A nanobody against an MqsR family toxin

The target was a type II toxin-antitoxin system MqsR family toxin from Burkholderiales.

Target sequence: MAQPHGFKAVRAAVVAALLEGTYQHEARRHVDVKNLLATGEVSAVDLADLLRRSDGAGYTRSPLHGGLNIDCHILRASGWYVKFYFIDPVTIFISVHR

Starting nanobody, numbered sequentially along the chain: EVQLVESGGGLVQPGGSLTLSCAASGSIRFVITMAWYRQAPGKKRELVAEIGFAGDTDYMDSVKGRFTISRDNAKNSVYLQMNSLRAEDTAVYYCAARVLDRRGRQSDHWGQGTLVTVSS

Computed backbone of the complex, before any changes:
Amino acid sequence: MAQPHGFKAVRAAVVAALLEGTYQHEARRHVDVKNLLATGEVSAVDLADLLRRSDGAGYTRSPLHGGLNIDCHILRASGWYVKFYFIDPVTIFISVHR
Amino acid sequence: EVQLVESGGGLVQPGGSLTLSCAASGSIRFVITMAWYRQAPGKKRELVAEIGFAGDTDYMDSVKGRFTISRDNAKNSVYLQMNSLRAEDTAVYYCAARVLDRRGRQSDHWGQGTLVTVSS
């Protein structure tokens, strides 16, 4: 399974996941979840629109450990913080907040 | 089928240390989160510590600074380093994991538990 590389590919993949509904959340058993997509306070369509307009200035990537070739992605756009990773066949959101 | 196997429990004196380990095996695409719970006799089971796929951690207040959760994603394993143990830490400790299967479905799994006794 191929991971998207670079900001434009990552943005396209996460926007597609939001619009297609092929995403899930890293649900926590303990504590305040800062994931406004999971609570419904931001819709998937509105978040996709916001991310589509991002320019990459706030994009960071870090490899996740364990030899899985999976990156953790952070997009900071218009005051939003969006943290996620891709595991075929889904995209998993860790954080979505302002 | 997913199995979680805990180890490392035992009897320890107050102020002592133990390391708990738990390995997940079976039909696992990916382990999303791993956690330790504990249950003392006559009490409700409580979440002790949790660690996400990216390594972010959360702890119950009474163990902060004394316990450290960590994971090894290559081994699908989670660890709990318990230092400065107190009598009130006496409990059966349970490993929990949320896993993703190859169809993209998440499910929760539990170990059988390992007893930690902190006594003089």

Every structure and binding outcome described here came from computation rather than experiment.

(1) The binder with T33N was predicted to roughly match the starting design, which served as the first template. In CDR1, threonine had rested against target E26. Asparagine kept that contact and added a hydrogen bond to the backbone of target A27. The bond brought no clear benefit, perhaps because it only repaid the cost of removing water from the amide, and T33 was retained.

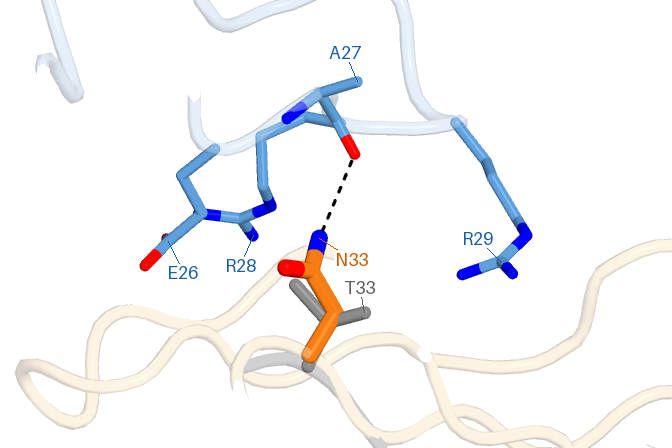
T33N with target E26, A27, R28 and R29, the old side chain in gray, the new one in orange and target residues in blue. Dashes in these pictures mark polar contacts in a single prediction; the text goes by what most predictions agree on, which may be fewer bonds.

(2) Binding was modelled for the R103L variant, and the result was near parity with the template. Arginine and leucine alike only grazed target P89 from this CDR3 position. Exchanging a charge for a hydrocarbon probably mattered little so far out on the rim.

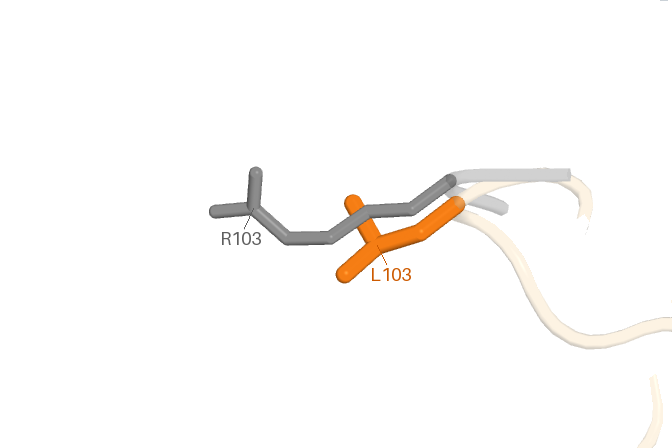
R103L, with no target residue near enough to be drawn.

(3) For G52E with L100K, the predicted verdict was strongly unfavorable. In the template, G52 of CDR2 lay just within reach of target E26 and R28, while L100 of CDR3 sat against target I87 and V90. The variant could not be placed reliably on the target, so its contacts were unknown. Crowding by glutamate or a lysine charge on a nonpolar patch could each have contributed.

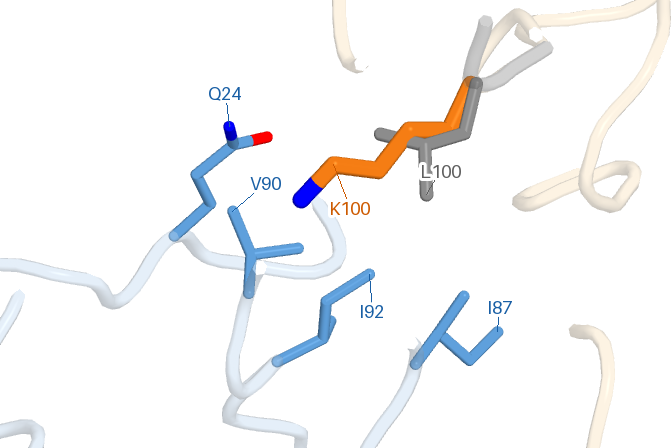
L100K, with the variant overlaid on the template's pose, beside target Q24, I87, V90 and I92.

(4) The binder with Y59R was expected to perform about as well as the template. This CDR2 tyrosine had made no consistent contact, and arginine merely brushed target H30. Elsewhere, binder R98 gained a hydrogen bond to the backbone of target A27, without evident advantage. The template stood.

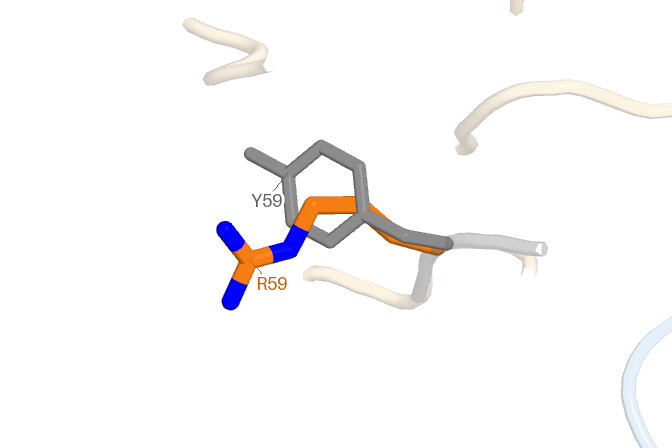
Y59R, with no target residue within drawing range.

(5) When binding was computed for G52S, the result was a loss relative to the template. Glycine had lightly touched target E26 and R28; serine reached only E26, while binder framework residue N73 came against target L68. These small differences did not explain the loss. The position may need the space or backbone freedom that glycine provides.

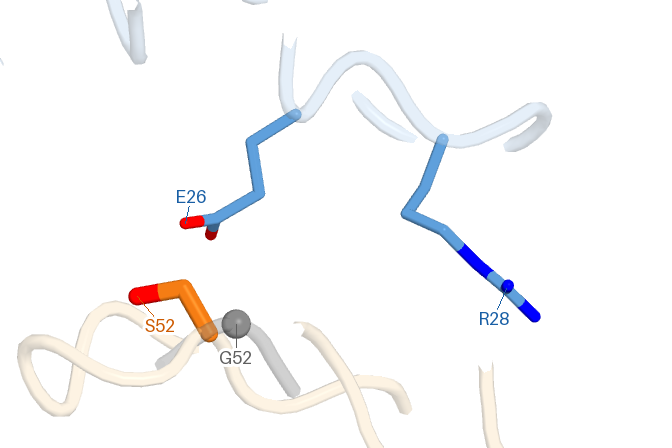
G52S beside target E26 and R28.

(6) For I32Y, the modelled verdict was unfavorable. The CDR1 isoleucine had lain against target E26 and I92, whereas tyrosine met target I87 and I92. Binder N73 gained a hydrogen bond to the backbone of target H65, but binder T33 lost its packing with E26, L100 its packing with I87, and G104 its backbone hydrogen bond to target Q24. The larger ring seemed to find room at the expense of other interface residues.

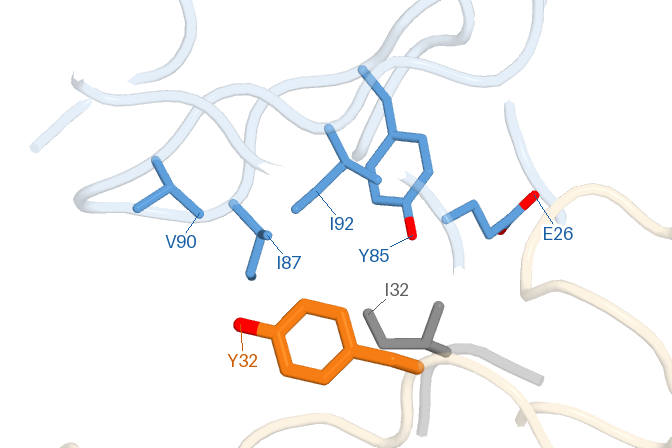
I32Y among target E26, Y85, I87, V90 and I92.

(7) The binder with G52R and D56Q was predicted to fall far short of the template. Both CDR2 residues had been in marginal contact with target R28, and G52 also with target E26. No dependable binding arrangement emerged for the variant. A long cation in place of glycine, close to a target arginine, was a plausible cause, although its effect could not be separated from that of D56Q.

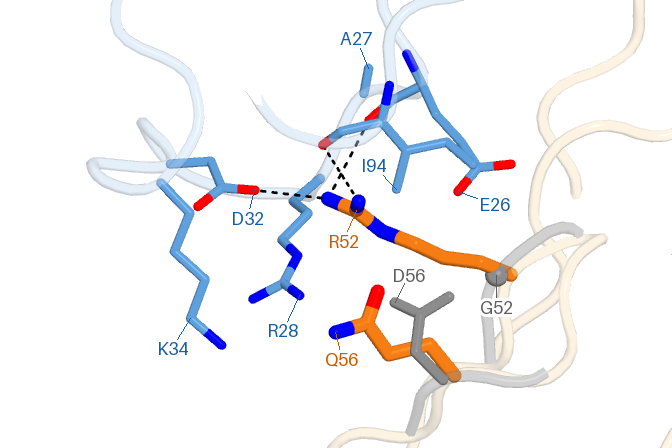
G52R and D56Q with target E26, A27, R28, D32, K34 and I94.

(8) Binding was examined for I32N, and the prediction was a loss against the template. Asparagine stayed against target E26 but gave up isoleucine's contact with target I92. Binder T33 also lost its packing with E26, while N73 gained a hydrogen bond to the backbone of target H65. An amide, though close to isoleucine in size, was probably a poor partner for the nonpolar I92.

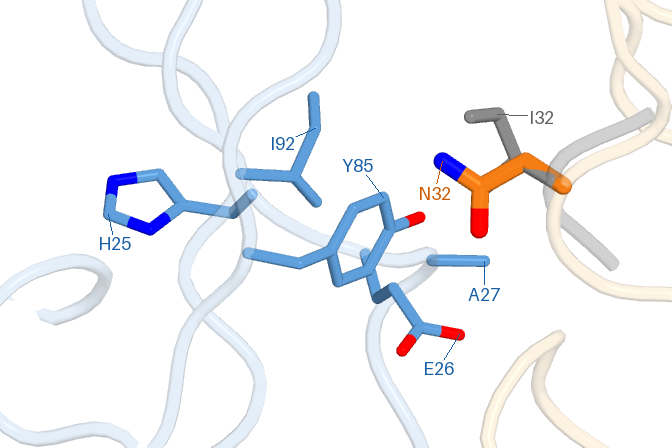
I32N with target H25, E26, A27, Y85 and I92.

(9) For I32N combined with D56N, the computed verdict was strongly unfavorable. N32 traded isoleucine's packing for a hydrogen bond to the backbone of target H25. N56 skimmed target E26, R28 and I94, where aspartate had skimmed only R28. Binder T33 exchanged its packing with E26 for a hydrogen bond to the backbone of target A27, the backbone of binder A54 bonded to E26, and binder F30 reached target I92. The added polar bonds apparently could not make up for the lost packing or the lost charge.

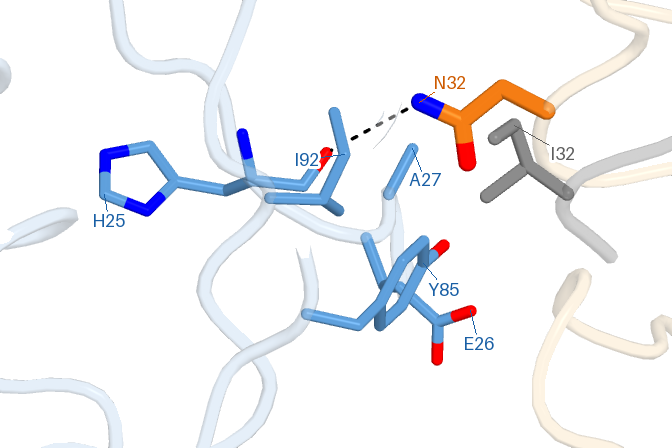
The I32N replacement of this pair, with target H25, E26, A27, Y85 and I92.

(10) The binder with F30L and D56F was predicted to underperform the template by a wide margin. In CDR1, F30 had spanned target L68, I70, Y85 and I87, of which leucine kept only I87. F56 found new packing with target V33 and I94, while binder G104 lost its hydrogen bond to target Q24 amid other rearrangements. Withdrawing the ring from a broad hydrophobic patch seemed the likelier cause, but neither replacement was tried alone.

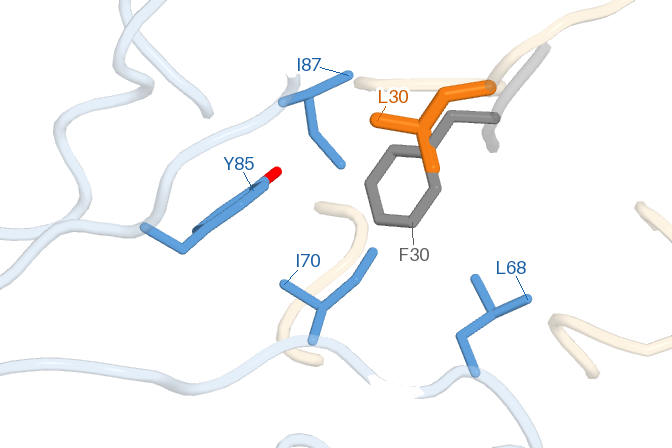
F30L facing target L68, I70, Y85 and I87.

(11) Binding was modelled for I32Q with A54P, and the result was a large loss. Glutamine kept contact with target E26 but not I92. In CDR2, proline settled against target I94, where alanine had loosely bordered target L64, C72, K83 and I94. Binder T33 again swapped its packing with E26 for a bond to the backbone of target A27. Polarity at position 32, a constrained CDR2 backbone, or both may have been responsible.

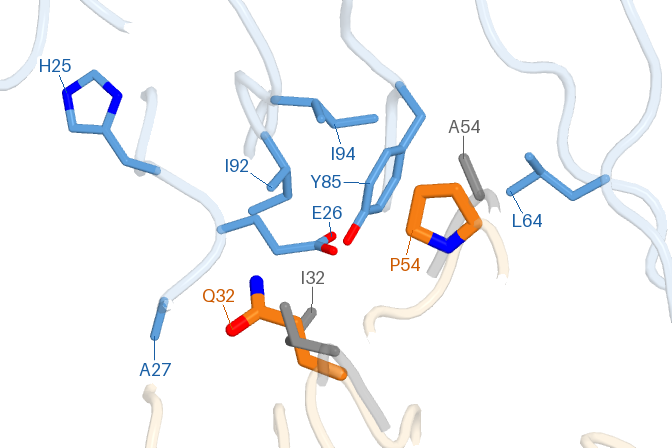
I32Q and A54P with target H25, E26, A27, L64, Y85, I92 and I94.

(12) For T33V with A54N, the predicted verdict was neutral. Valine, similar in shape to threonine, preserved the contact with target E26, suggesting that the hydroxyl was dispensable in this template. N54 kept alanine's glancing contacts and added another with target R28, while binder F53 reached target I87. The starting design remained the template.

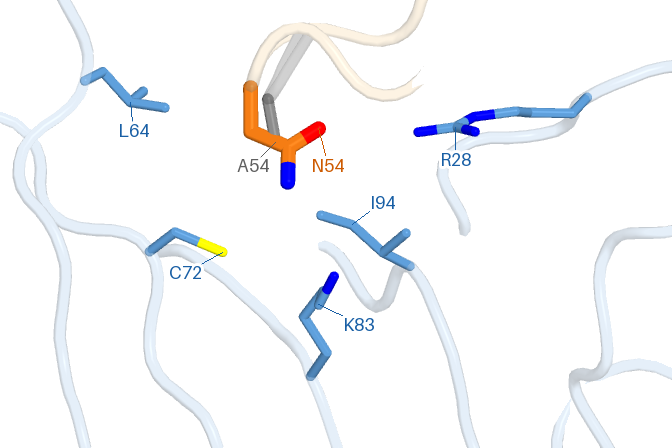
A54N near target R28, L64, C72, K83 and I94.

(13) The binder with D58E and L100F was predicted to outbind the template. In CDR2, D58 had formed a salt bridge with target R28; the longer glutamate instead lay along target H30 and V33, near the like charge of target D32. F100 extended leucine's contacts with target I87 and V90 to I92. Binder A35 and E50 also met target R29, and E50 bonded to the backbone of H30. Broader packing may have outweighed the lost salt bridge, though neither replacement could be credited alone. Both entered the new template.

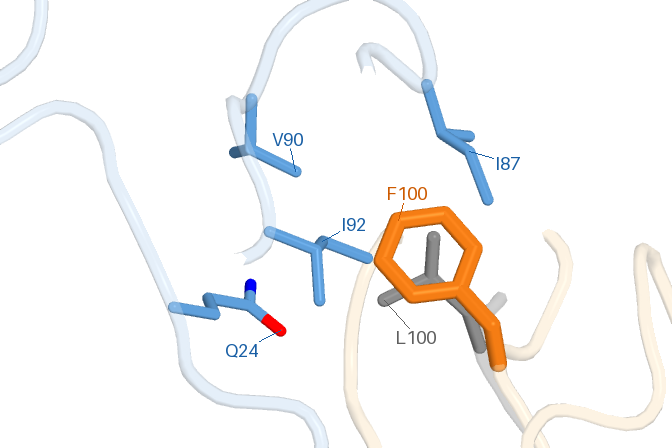
L100F with target Q24, I87, V90 and I92.

(14) Binding was computed for I32P with the reversion F100L, and the result was a gain over the template. Isoleucine had pressed against target E26, whereas proline sat lightly beside target E26, Y85 and I92. L100 kept target I87 and V90 but released I92. The binder shifted: its R29 met target I87, its F30 gained target Y85 and lost I70, and its T33 bonded to the backbone of E26 in place of earlier contacts. Proline may have stiffened CDR1 in a suitable shape, but its effect was not isolated. This variant, still carrying E58, became the template.

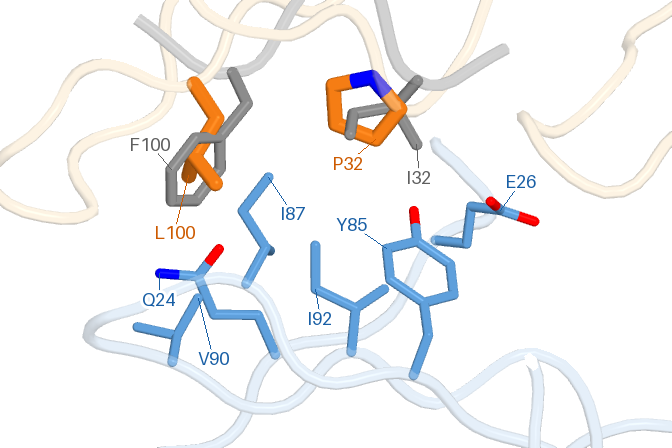
F100L and I32P with target Q24, E26, Y85, I87, V90 and I92.

(15) For F53Y, the modelled verdict was favorable. At this CDR2 position, both residues leaned on target L64 and made a hydrogen bond from their backbone to target E26, so the contacts did not explain the gain. The hydroxyl may have suited a partly exposed ring edge. Y53 was carried into the template.

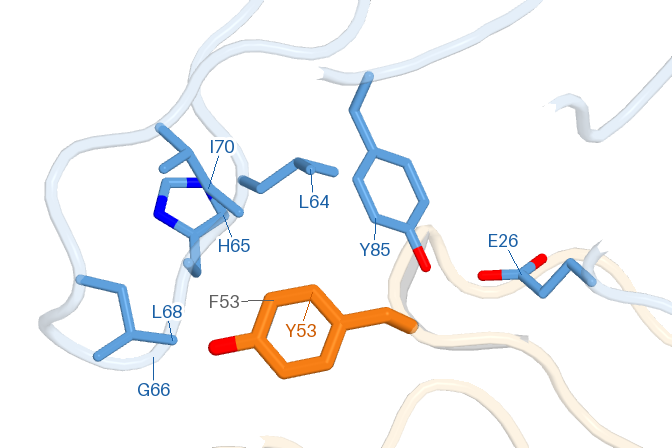
F53Y with target E26, L64, H65, G66, L68, I70 and Y85.

(16) The binder with T33N and G52I was expected to bind far less well than the template. N33 moved threonine's hydrogen bond from the backbone of target E26 to that of A27. Isoleucine pressed into target E26, R28 and I94, where glycine had only brushed E26, and binder D56 lost its packing with I94. New contacts from binder L47 and E50 to the target's R29–H30 stretch did not compensate. Since T33N alone had been neutral, albeit on an earlier template, bulk at position 52 was the likelier cause.

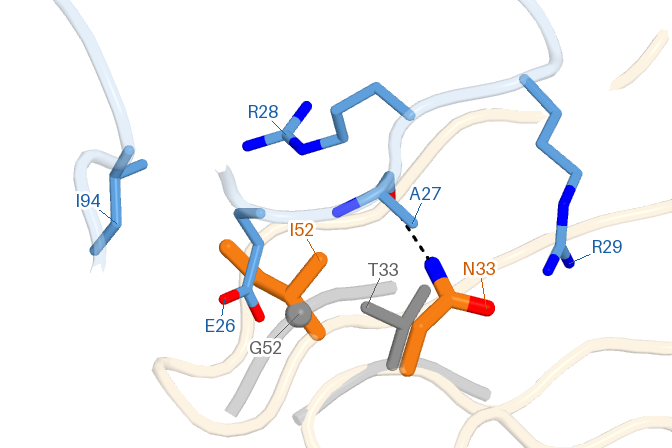
T33N and G52I with target E26, A27, R28, R29 and I94.

(17) Binding was examined for T57W, and the prediction was approximate parity with the template. The CDR2 threonine had scarcely reached target K34, and tryptophan found no lasting partner. Its ring presumably lay outside the interface, and T57 was kept.

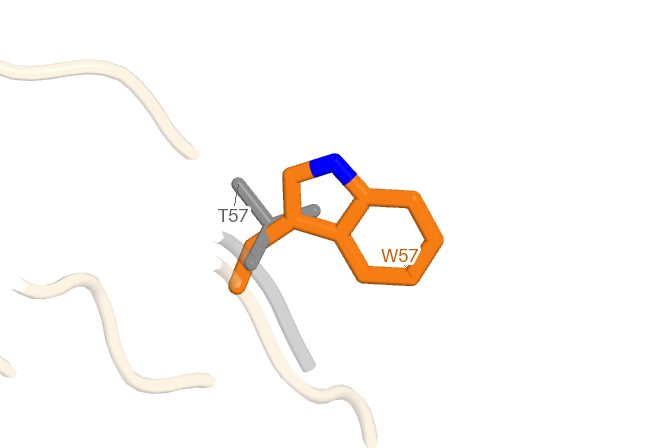
T57W, with no target residue close enough to be shown.

The best design was variant 15, which carried I32P, F53Y and D58E. It was predicted to bind far better than the starting nanobody, and its interface was modelled with confidence.

Final sequence: EVQLVESGGGLVQPGGSLTLSCAASGSIRFVPTMAWYRQAPGKKRELVAEIGYAGDTEYMDSVKGRFTISRDNAKNSVYLQMNSLRAEDTAVYYCAARVLDRRGRQSDHWGQGTLVTVSS

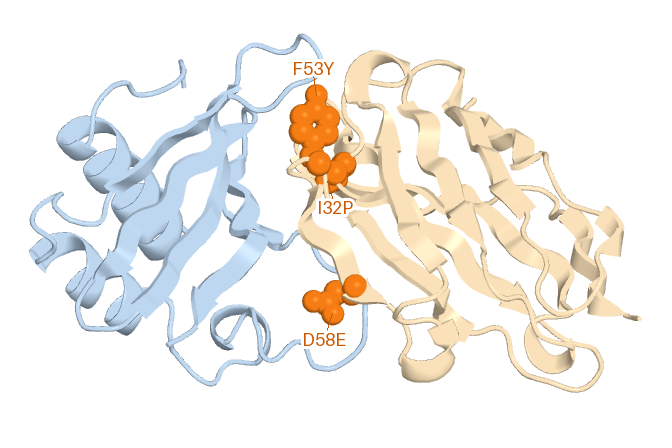
The whole final complex, with the target in pale blue, the binder in pale orange and side chains that differ from the start as orange spheres.

The predictions favored a binder that covered the target's hydrophobic surface, with an aromatic F30 against target L68, I70, Y85 and I87, a nonpolar residue at position 100 against target I87 and V90, and tyrosine at position 53 against target L64. Hydrogen bonds involving backbone atoms complemented this packing, linking binder R29 to target D88, binder T33 and Y53 to target E26, and binder G104 to target Q24, which binder Q106 also engaged. In the final model, binder D56, E58 and D108 formed salt bridges with target K83, K34 and R28 respectively, although the value of each acid was not isolated.

The predictions also favored glycine at binder position 52 and a compact nonpolar residue at 32, with proline in the best combination. They argued against even a small side chain at 52 and against tyrosine or an amide at 32. Leucine at 30, lysine at 100 and removal of the acid at 56 were suspect too, though seen only in paired replacements. The changes tried at peripheral positions 57, 59 and 103 offered little, and added hydrogen bonds were no assurance of better predicted binding.